Client: The target is the CATRA-Associated Small Protein domain-containing protein from Micromonosporaceae, or possibly one domain of it: MDLPGSWDYETVQDAVDVLQDLVLWEMSTQRWEHVAAILGRIDAALGARDADELRQAVAELEISGPVRILRIGGKTVTGVPQPVLDLRNTLVHKLTPERRNAPEDDRGRQQPR

The starting design is a 63-residue minibinder: SKYVLFYLNGEPFIVEEYAFKEFMKRFNRAKKLGLSPEQYKKLFQKFIDYIKEDREYELKLNQ

Modelled complex:
């Protein structure tokens, strides 16, 4: 996945970090549905190469997780549902291309053209 | 355990120190993404809503 240079490193790293965090989250079904929608926004932004939307969706994901572990009390919480986990795994693969800086023979100094 | 008091939009909130630290980590990562002021305001409001939801649940548990 080739991304614009100014967005790609920080946004991609933050996205990977939060996608790794979410496998530990426990939330209500309603909040998981919200997270699933955000993952869909991330996927769509990647396909459209829309840097502003990607940053916004990743930022929304960052704050959507639980602030603390919820206890049973009037809400049922679950770990990550399988459909969300599948989408998360797809996004992690899309966001961690083998290294963005690998293909280079002469690009050892890859700097500018 | 300890609790942190902080103000958002002039409204006070009390959360456990651990939860506040986790929030600050995630919020600071989101903030570094270069959001516009309008985007940041929406993000901040969503965070306020989640804190209120989580805090109210915790208060009910302790009653």
């Amino acid at each position: 996945m080739d991304l614009p240079g100014s967005w790609d490193y920080e946004t991609v790293q933050d996205a990977v970090d939060v996608l790794q965090d979410l496998v530990l989250w426990e939330m209500s079904t309603q909040r998981w549905e919200h997270v699933a929608a955000i993952l869909g926004r991330i996927d769509a932004a990647l396909g459209a190469r829309d840097a502003d939307e990607l940053r916004q969706a990743v930022a929304e994901l960052e704050i959507s997780g639980p602030v603390r572990i919820l206890r049973i009390g009037g809400k049922t919480v679950t770990g990550v549902p399988q459909p969300v986990l599948d989408l998360r795994n797809t996004l992690v693969h899309k966001l961690t291309p083998e290294r963005r800086n690998a293909p280079e023979d002469d690009r050892g100094r890859q700097q500018p053209r | 355990s300890k609790y942190v008091l902080f103000y958002l939009n002039g409204e006070p909130f009390i959360v456990e120190e651990y939860a506040f630290k986790e929030f600050m980590k995630r919020f600071n990562r989101a903030k570094k993404l270069g959001l516009s002021p309008e985007q940041y305001k929406k993000l901040f409001q969503k965070f306020i809503d989640y804190i209120k939801e989580d805090r109210e649940y915790e208060l009910k548990l302790n009653q």

What does the site look like?

Consultant: Every structure and outcome here is predicted by a model, not measured. The target's helices present the acidic D14, D17, D21, E60 and E62, the basic R31, and the nonpolar V58, A59 and I63. A loop follows, with exposed backbone at G65 and P66, then V67, R68 and I72. The binder meets this surface with two helices and the loop between them.

Client: Take the starting design as the reference, meaning the best so far. What does L43I do in the binder's second helix?

Consultant: That candidate ranks worse. L43 rests against the target's A59 and I63, and with isoleucine the model finds no reliable pose. Branching next to the backbone may fit this patch less well, and it is also less favorable in a helix.

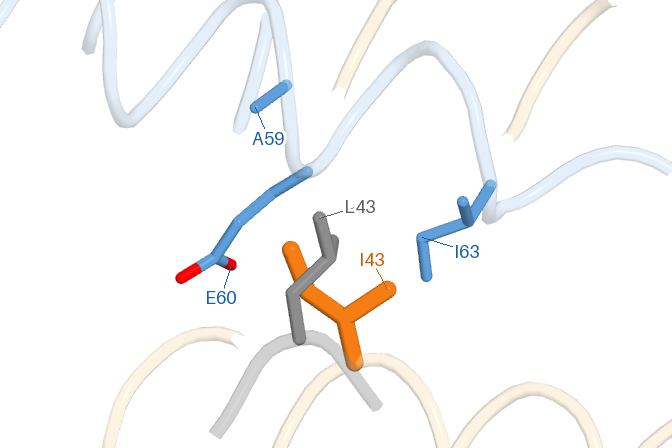
L43I beside target A59, E60 and I63, with the old side chain gray, the new one orange and target residues blue. In every panel, a dashed line is a polar contact in that particular model; the text follows the consensus of the predictions, so the two can differ.

Client: What about A19G with F47K?

Consultant: It is a far poorer predicted binder. In the reference, A19 in the first helix touches target V67, while F47 in the second only grazes target I63. The candidate has no dependable placement. Glycine removes a methyl group and may loosen the helix, but this pair alone can't assign blame.

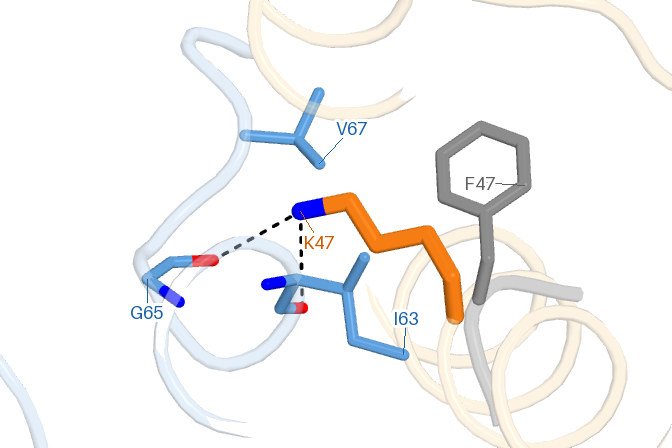
F47K with target I63, G65 and V67.

Client: And A30G with L33I?

Consultant: The modelled interface deteriorates. Both sit in the first helix, A30 against target A59 and E62, and L33 among target T11, D14, R55, V58 and A59. With no trustworthy pose afterwards, I can only infer that trimming one side chain and reshaping the other disturbs a close fit.

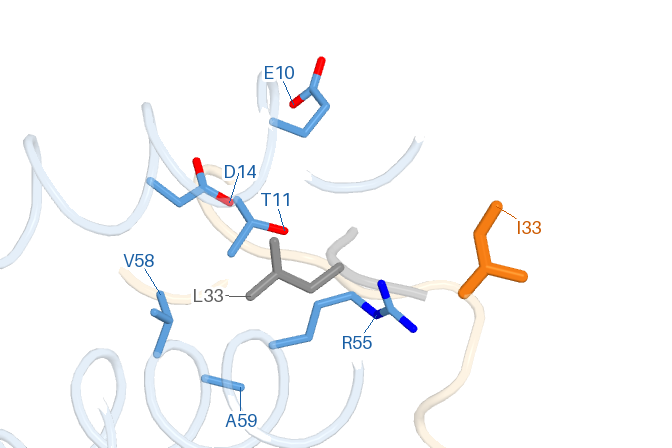
L33I, laid onto the reference pose, near target T11, D14, R55, V58 and A59.

Client: How does F47K fare with I48V?

Consultant: This candidate ranks better and becomes the reference. Where phenylalanine hardly reached the target, K47 lies along I63 and V67 and hydrogen-bonds to the backbone of I63 and G65. Lysine suits the end of a target helix, where carbonyls are typically free to accept hydrogen bonds. Position 48 has no lasting contact either way. K47 is the likelier contributor, though it isn't isolated, and A19G now looks like the earlier problem.

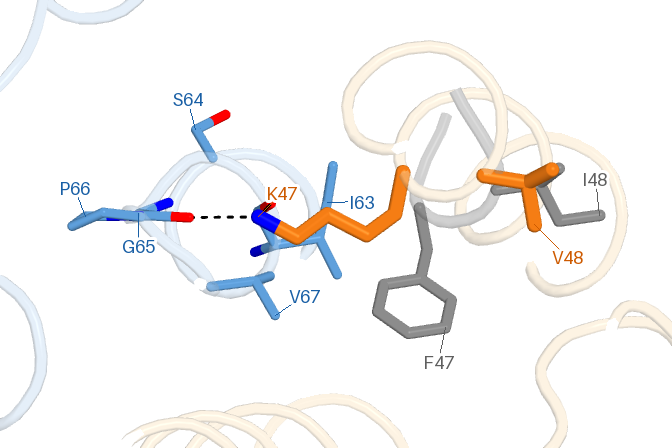
F47K and I48V near target I63, S64, G65, P66 and V67.

Client: What happens with R29D, in the first helix?

Consultant: The modelled interface deteriorates sharply. R29 forms salt bridges with target D17, D21 and E62, and the aspartate version cannot be placed with confidence. A short, negative side chain would lose those pairings and probably be repelled by the same acids.

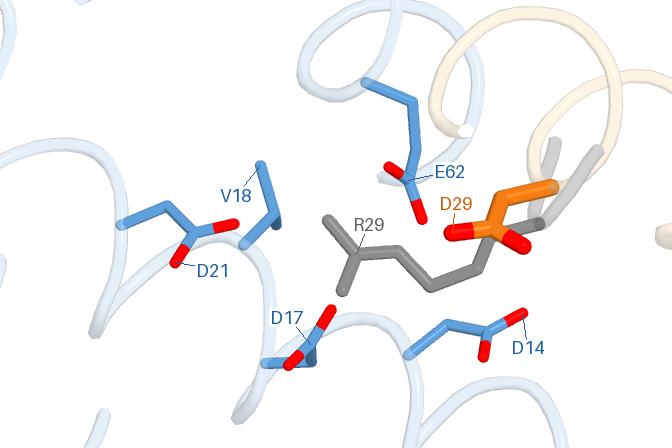
R29D among target D14, D17, D21 and E62.

Client: L61F, near the binder's C-terminus?

Consultant: It ranks about the same, so the reference stays. L61 touches target G74, whereas F61 makes no persistent contact. That particular contact seems to matter little.

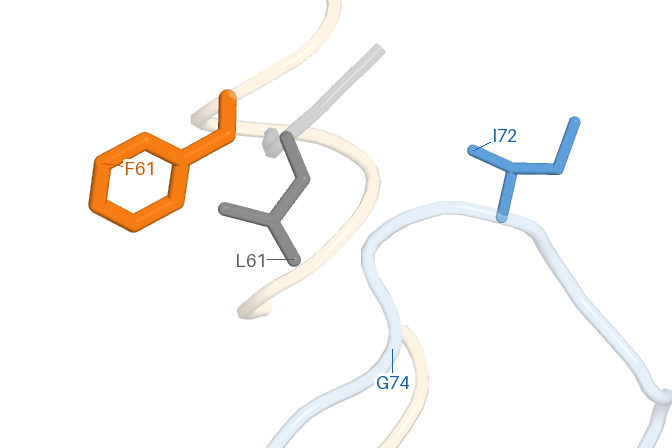
L61F near target I72 and G74.

Client: And Y57E, one turn earlier?

Consultant: It gives a better predicted binder, and the substitution is carried forward. Y57 leans on target K75, but E57 has no steady partner, so the contacts don't explain the gain. Glutamate might suit the basic stretch of target nearby, or the binder's own helix.

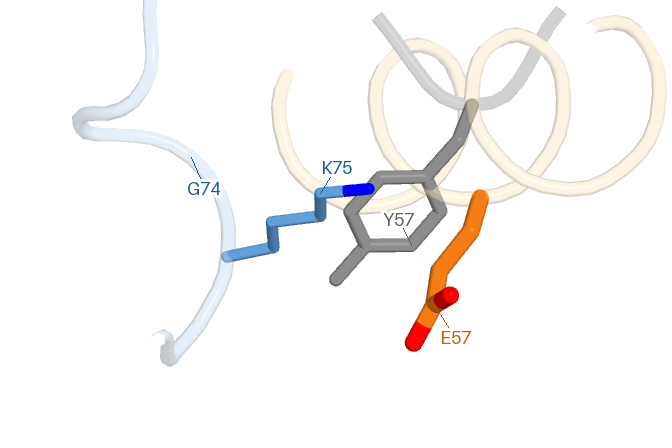
Y57E near target G74 and K75.

Client: What of E53G with R55M, both in the second helix?

Consultant: The pair ranks far worse. Binder E53 loses its salt bridge to target R31, and binder position 55 goes from brushing target I69 to no regular contact. Binder Y50 also loses a backbone hydrogen bond with R31, and binder D54 its salt bridge to target K75. The lost charge pairs and a helix softened by glycine are plausible causes, but the substitutions aren't separated.

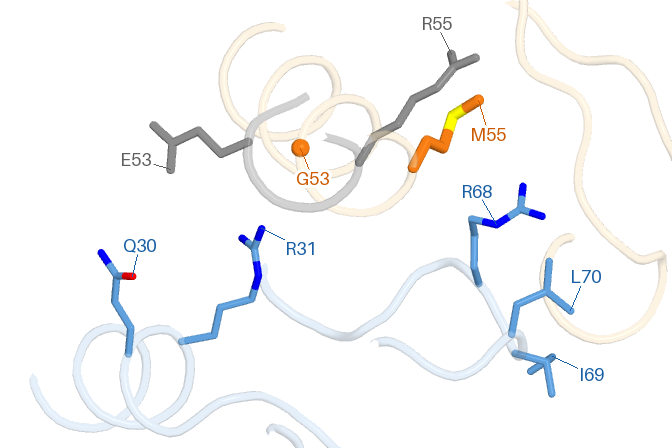
R55M and E53G with target R31, R68, I69 and L70.

Client: Suppose R26E in the first helix comes with F44Y in the second.

Consultant: That makes a poorer predicted binder. R26 lies against target W25 and E62 and hydrogen-bonds to the E62 backbone. E26 still touches E62, but lacks that bond and puts acid beside acid. Y44 gives up the contact F44 had with target I63. The pose shifts too, bringing binder E16 and Y18 to the target's loop, so either substitution could be responsible.

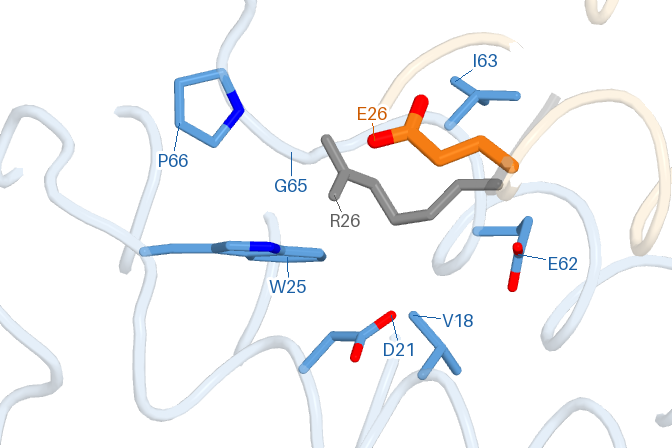
R26E near target D21, W25, E62, G65 and P66.

Client: And R26Q with K32R?

Consultant: The modelled interface improves, making this the new reference. Q26 stays against target E62 and hydrogen-bonds to the backbone of G65 and P66 instead, which a neutral amide is well suited to do. Further along the first helix, K32 scarcely met target E10, while R32 forms a salt bridge with target D14. Binder A30 loses its contacts, but binder Y50 gains one with target I63. Both substitutions look useful, and the credit can't be divided.

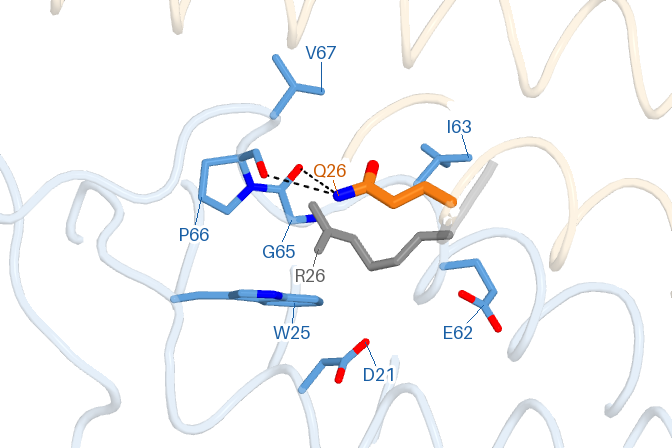
R26Q with target W25, E62, G65, P66 and V67.

Client: How about E22D with F23W, also in the first helix?

Consultant: This candidate ranks much worse. Both original residues rest on target V67. The shorter D22 loses touch with the target, and the bulkier W23 moves to I69. Binder V15 and I51 also meet I69, while binder Y50 leaves target I63. The new packing apparently fails to make up for what is lost at V67 and I63.

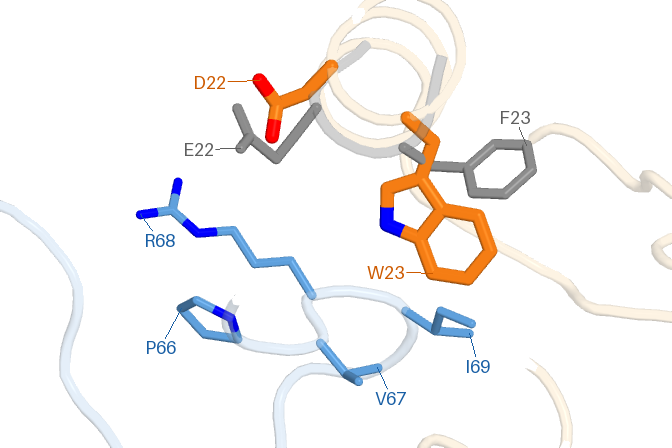
E22D and F23W beside target P66, V67, R68 and I69.

Client: Q26D together with L61E?

Consultant: The result is a far poorer predicted binder. In the reference, Q26 bonds to the target's backbone at G65 and P66, and L61 now lies against target I72. No convincing pose remains. Aspartate's side chain cannot donate those hydrogen bonds, and glutamate is a poor partner for isoleucine, so both are suspects.

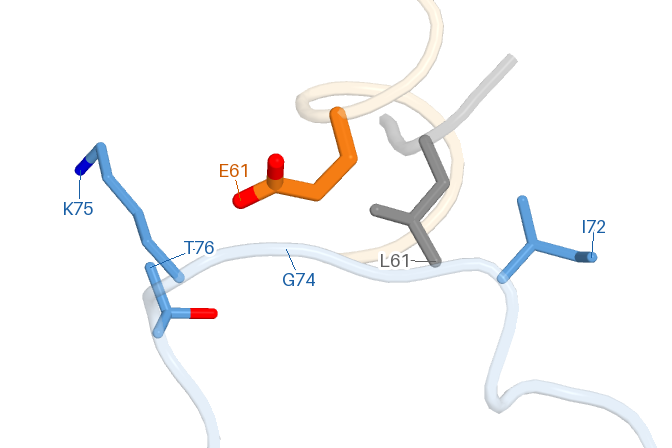
L61E near target I72, G74, K75 and T76.

Client: What if L61E is paired with Y40L?

Consultant: The modelled interface deteriorates greatly. Position 40, in the second helix, has no steady target contact with either residue. E61 only skims target I72, G73 and T76, and binder F23 comes off target V67. Since phenylalanine at 61 was tolerated without a contact, the charge may matter more than the lost packing. Y40L could also be disturbing the binder's own fold.

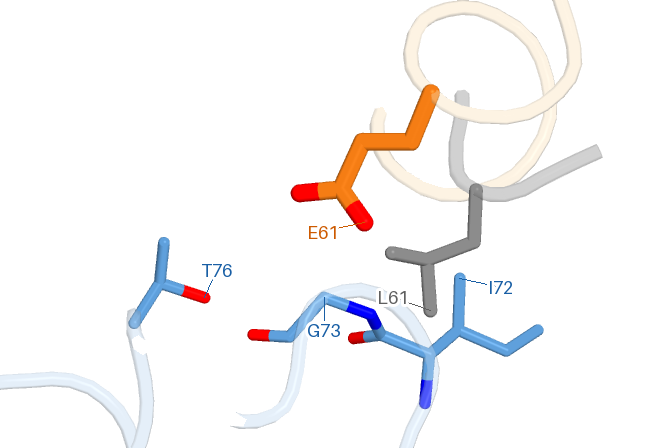
L61E near target I72, G73 and T76, with the old binder laid onto the new pose.

Client: What comes of L43Y with D54V?

Consultant: It ranks far worse. L43 sits on target A59, E60 and I63. D54, further along the second helix, pairs with target R31, touches P66 and hydrogen-bonds to the V67 backbone. The candidate's placement is uncertain. Tyrosine may be too large for leucine's place, and valine's side chain can make neither polar interaction, so either could account for it.

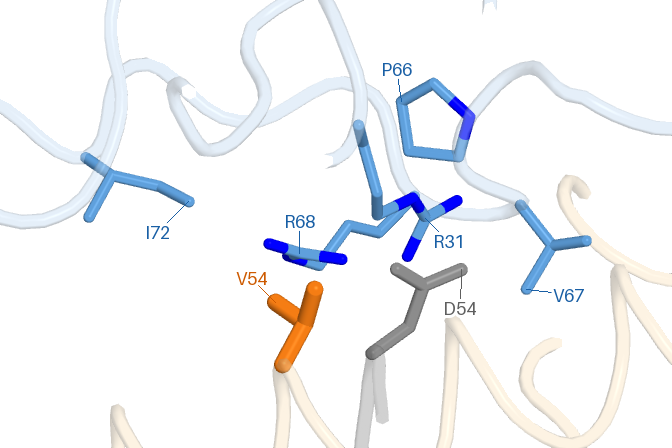
D54V, laid onto the reference pose, near target R31, P66, V67 and R68.

Client: And Q26D by itself?

Consultant: Alone, it is a much poorer predicted binder. The Q26 contacts with target E62, G65 and P66 give way to no reliable pose, so this substitution is enough to explain the earlier pair's result. Arginine and glutamine both donate hydrogen bonds here, whereas the acids cannot and are probably repelled by E62.

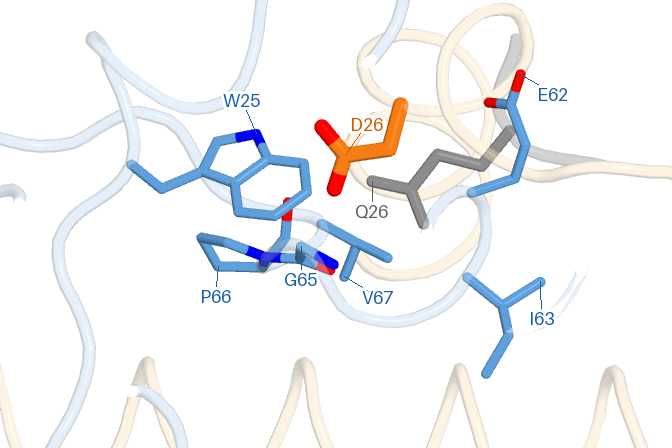
Q26D, laid onto the reference pose, near target E62, G65, P66 and V67.

Client: What does L35A do, in the loop between the binder's helices?

Consultant: The modelled interface deteriorates severely. L35 nestles against target R55 and Q56, and with alanine the model cannot settle on a pose. Leucine probably covers the aliphatic parts of those polar side chains, which a methyl group can't reach, and it may brace the binder's loop as well.

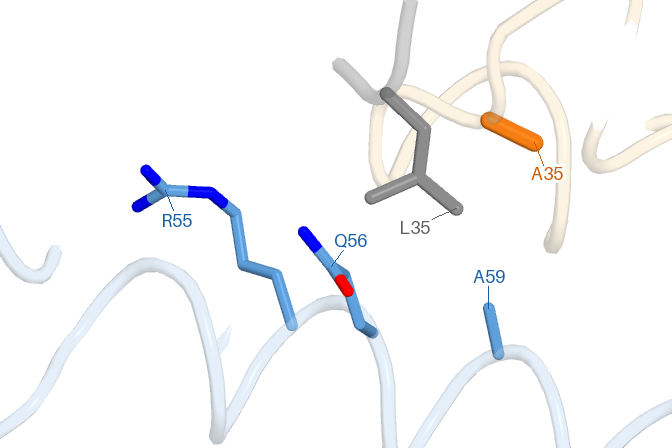
L35A beside target R55, Q56 and A59.

Client: Which design is best overall?

Consultant: The one carrying R26Q, K32R, F47K, I48V and Y57E. It ranks far better than the start, and its interface is predicted with confidence. Its sequence is: SKYVLFYLNGEPFIVEEYAFKEFMKQFNRAKRLGLSPEQYKKLFQKKVDYIKEDREEELKLNQ

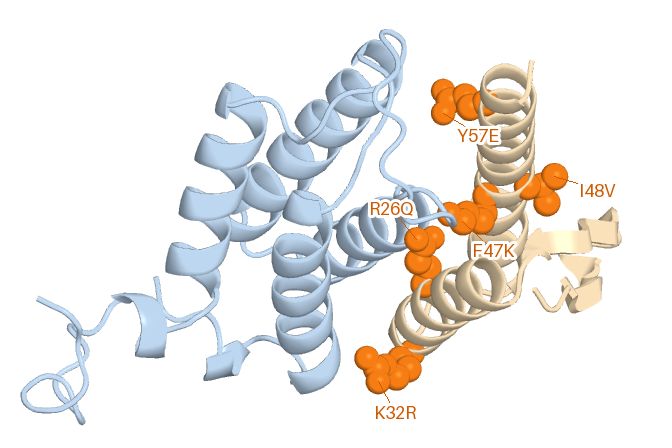
The whole final complex, with the target pale blue, the binder pale orange and the side chains that differ from the start as orange spheres.

Client: So what does this target want from a binder?

Consultant: The predictions favor complementary charges around a closely fitted nonpolar center. Binder K25, R29 and R32 face the target's acidic stretch from D14 to D21, binder K46 meets target E60, and binder E53 and D54 pair with target R31. Binder leucines at 33, 35 and 43 cover the target's helix from R55 to I63, helped by F44 and Y50, while binder E22 and F23 rest on target V67. The target's backbone from I63 to P66 favors long hydrogen-bond donors, such as binder Q26 and K47. Glutamate is preferred to tyrosine at binder position 57, for unclear reasons.

The clearest things to avoid are aspartate at binder positions 26 and 29, alanine at 35 and isoleucine at 43, since each ranks worse alone. On weaker evidence from paired substitutions, the predictions also disfavor glycine in the helices, bulkier rings at 23 or 43, removing the acids at 53 or 54, and glutamate at 26 or 61.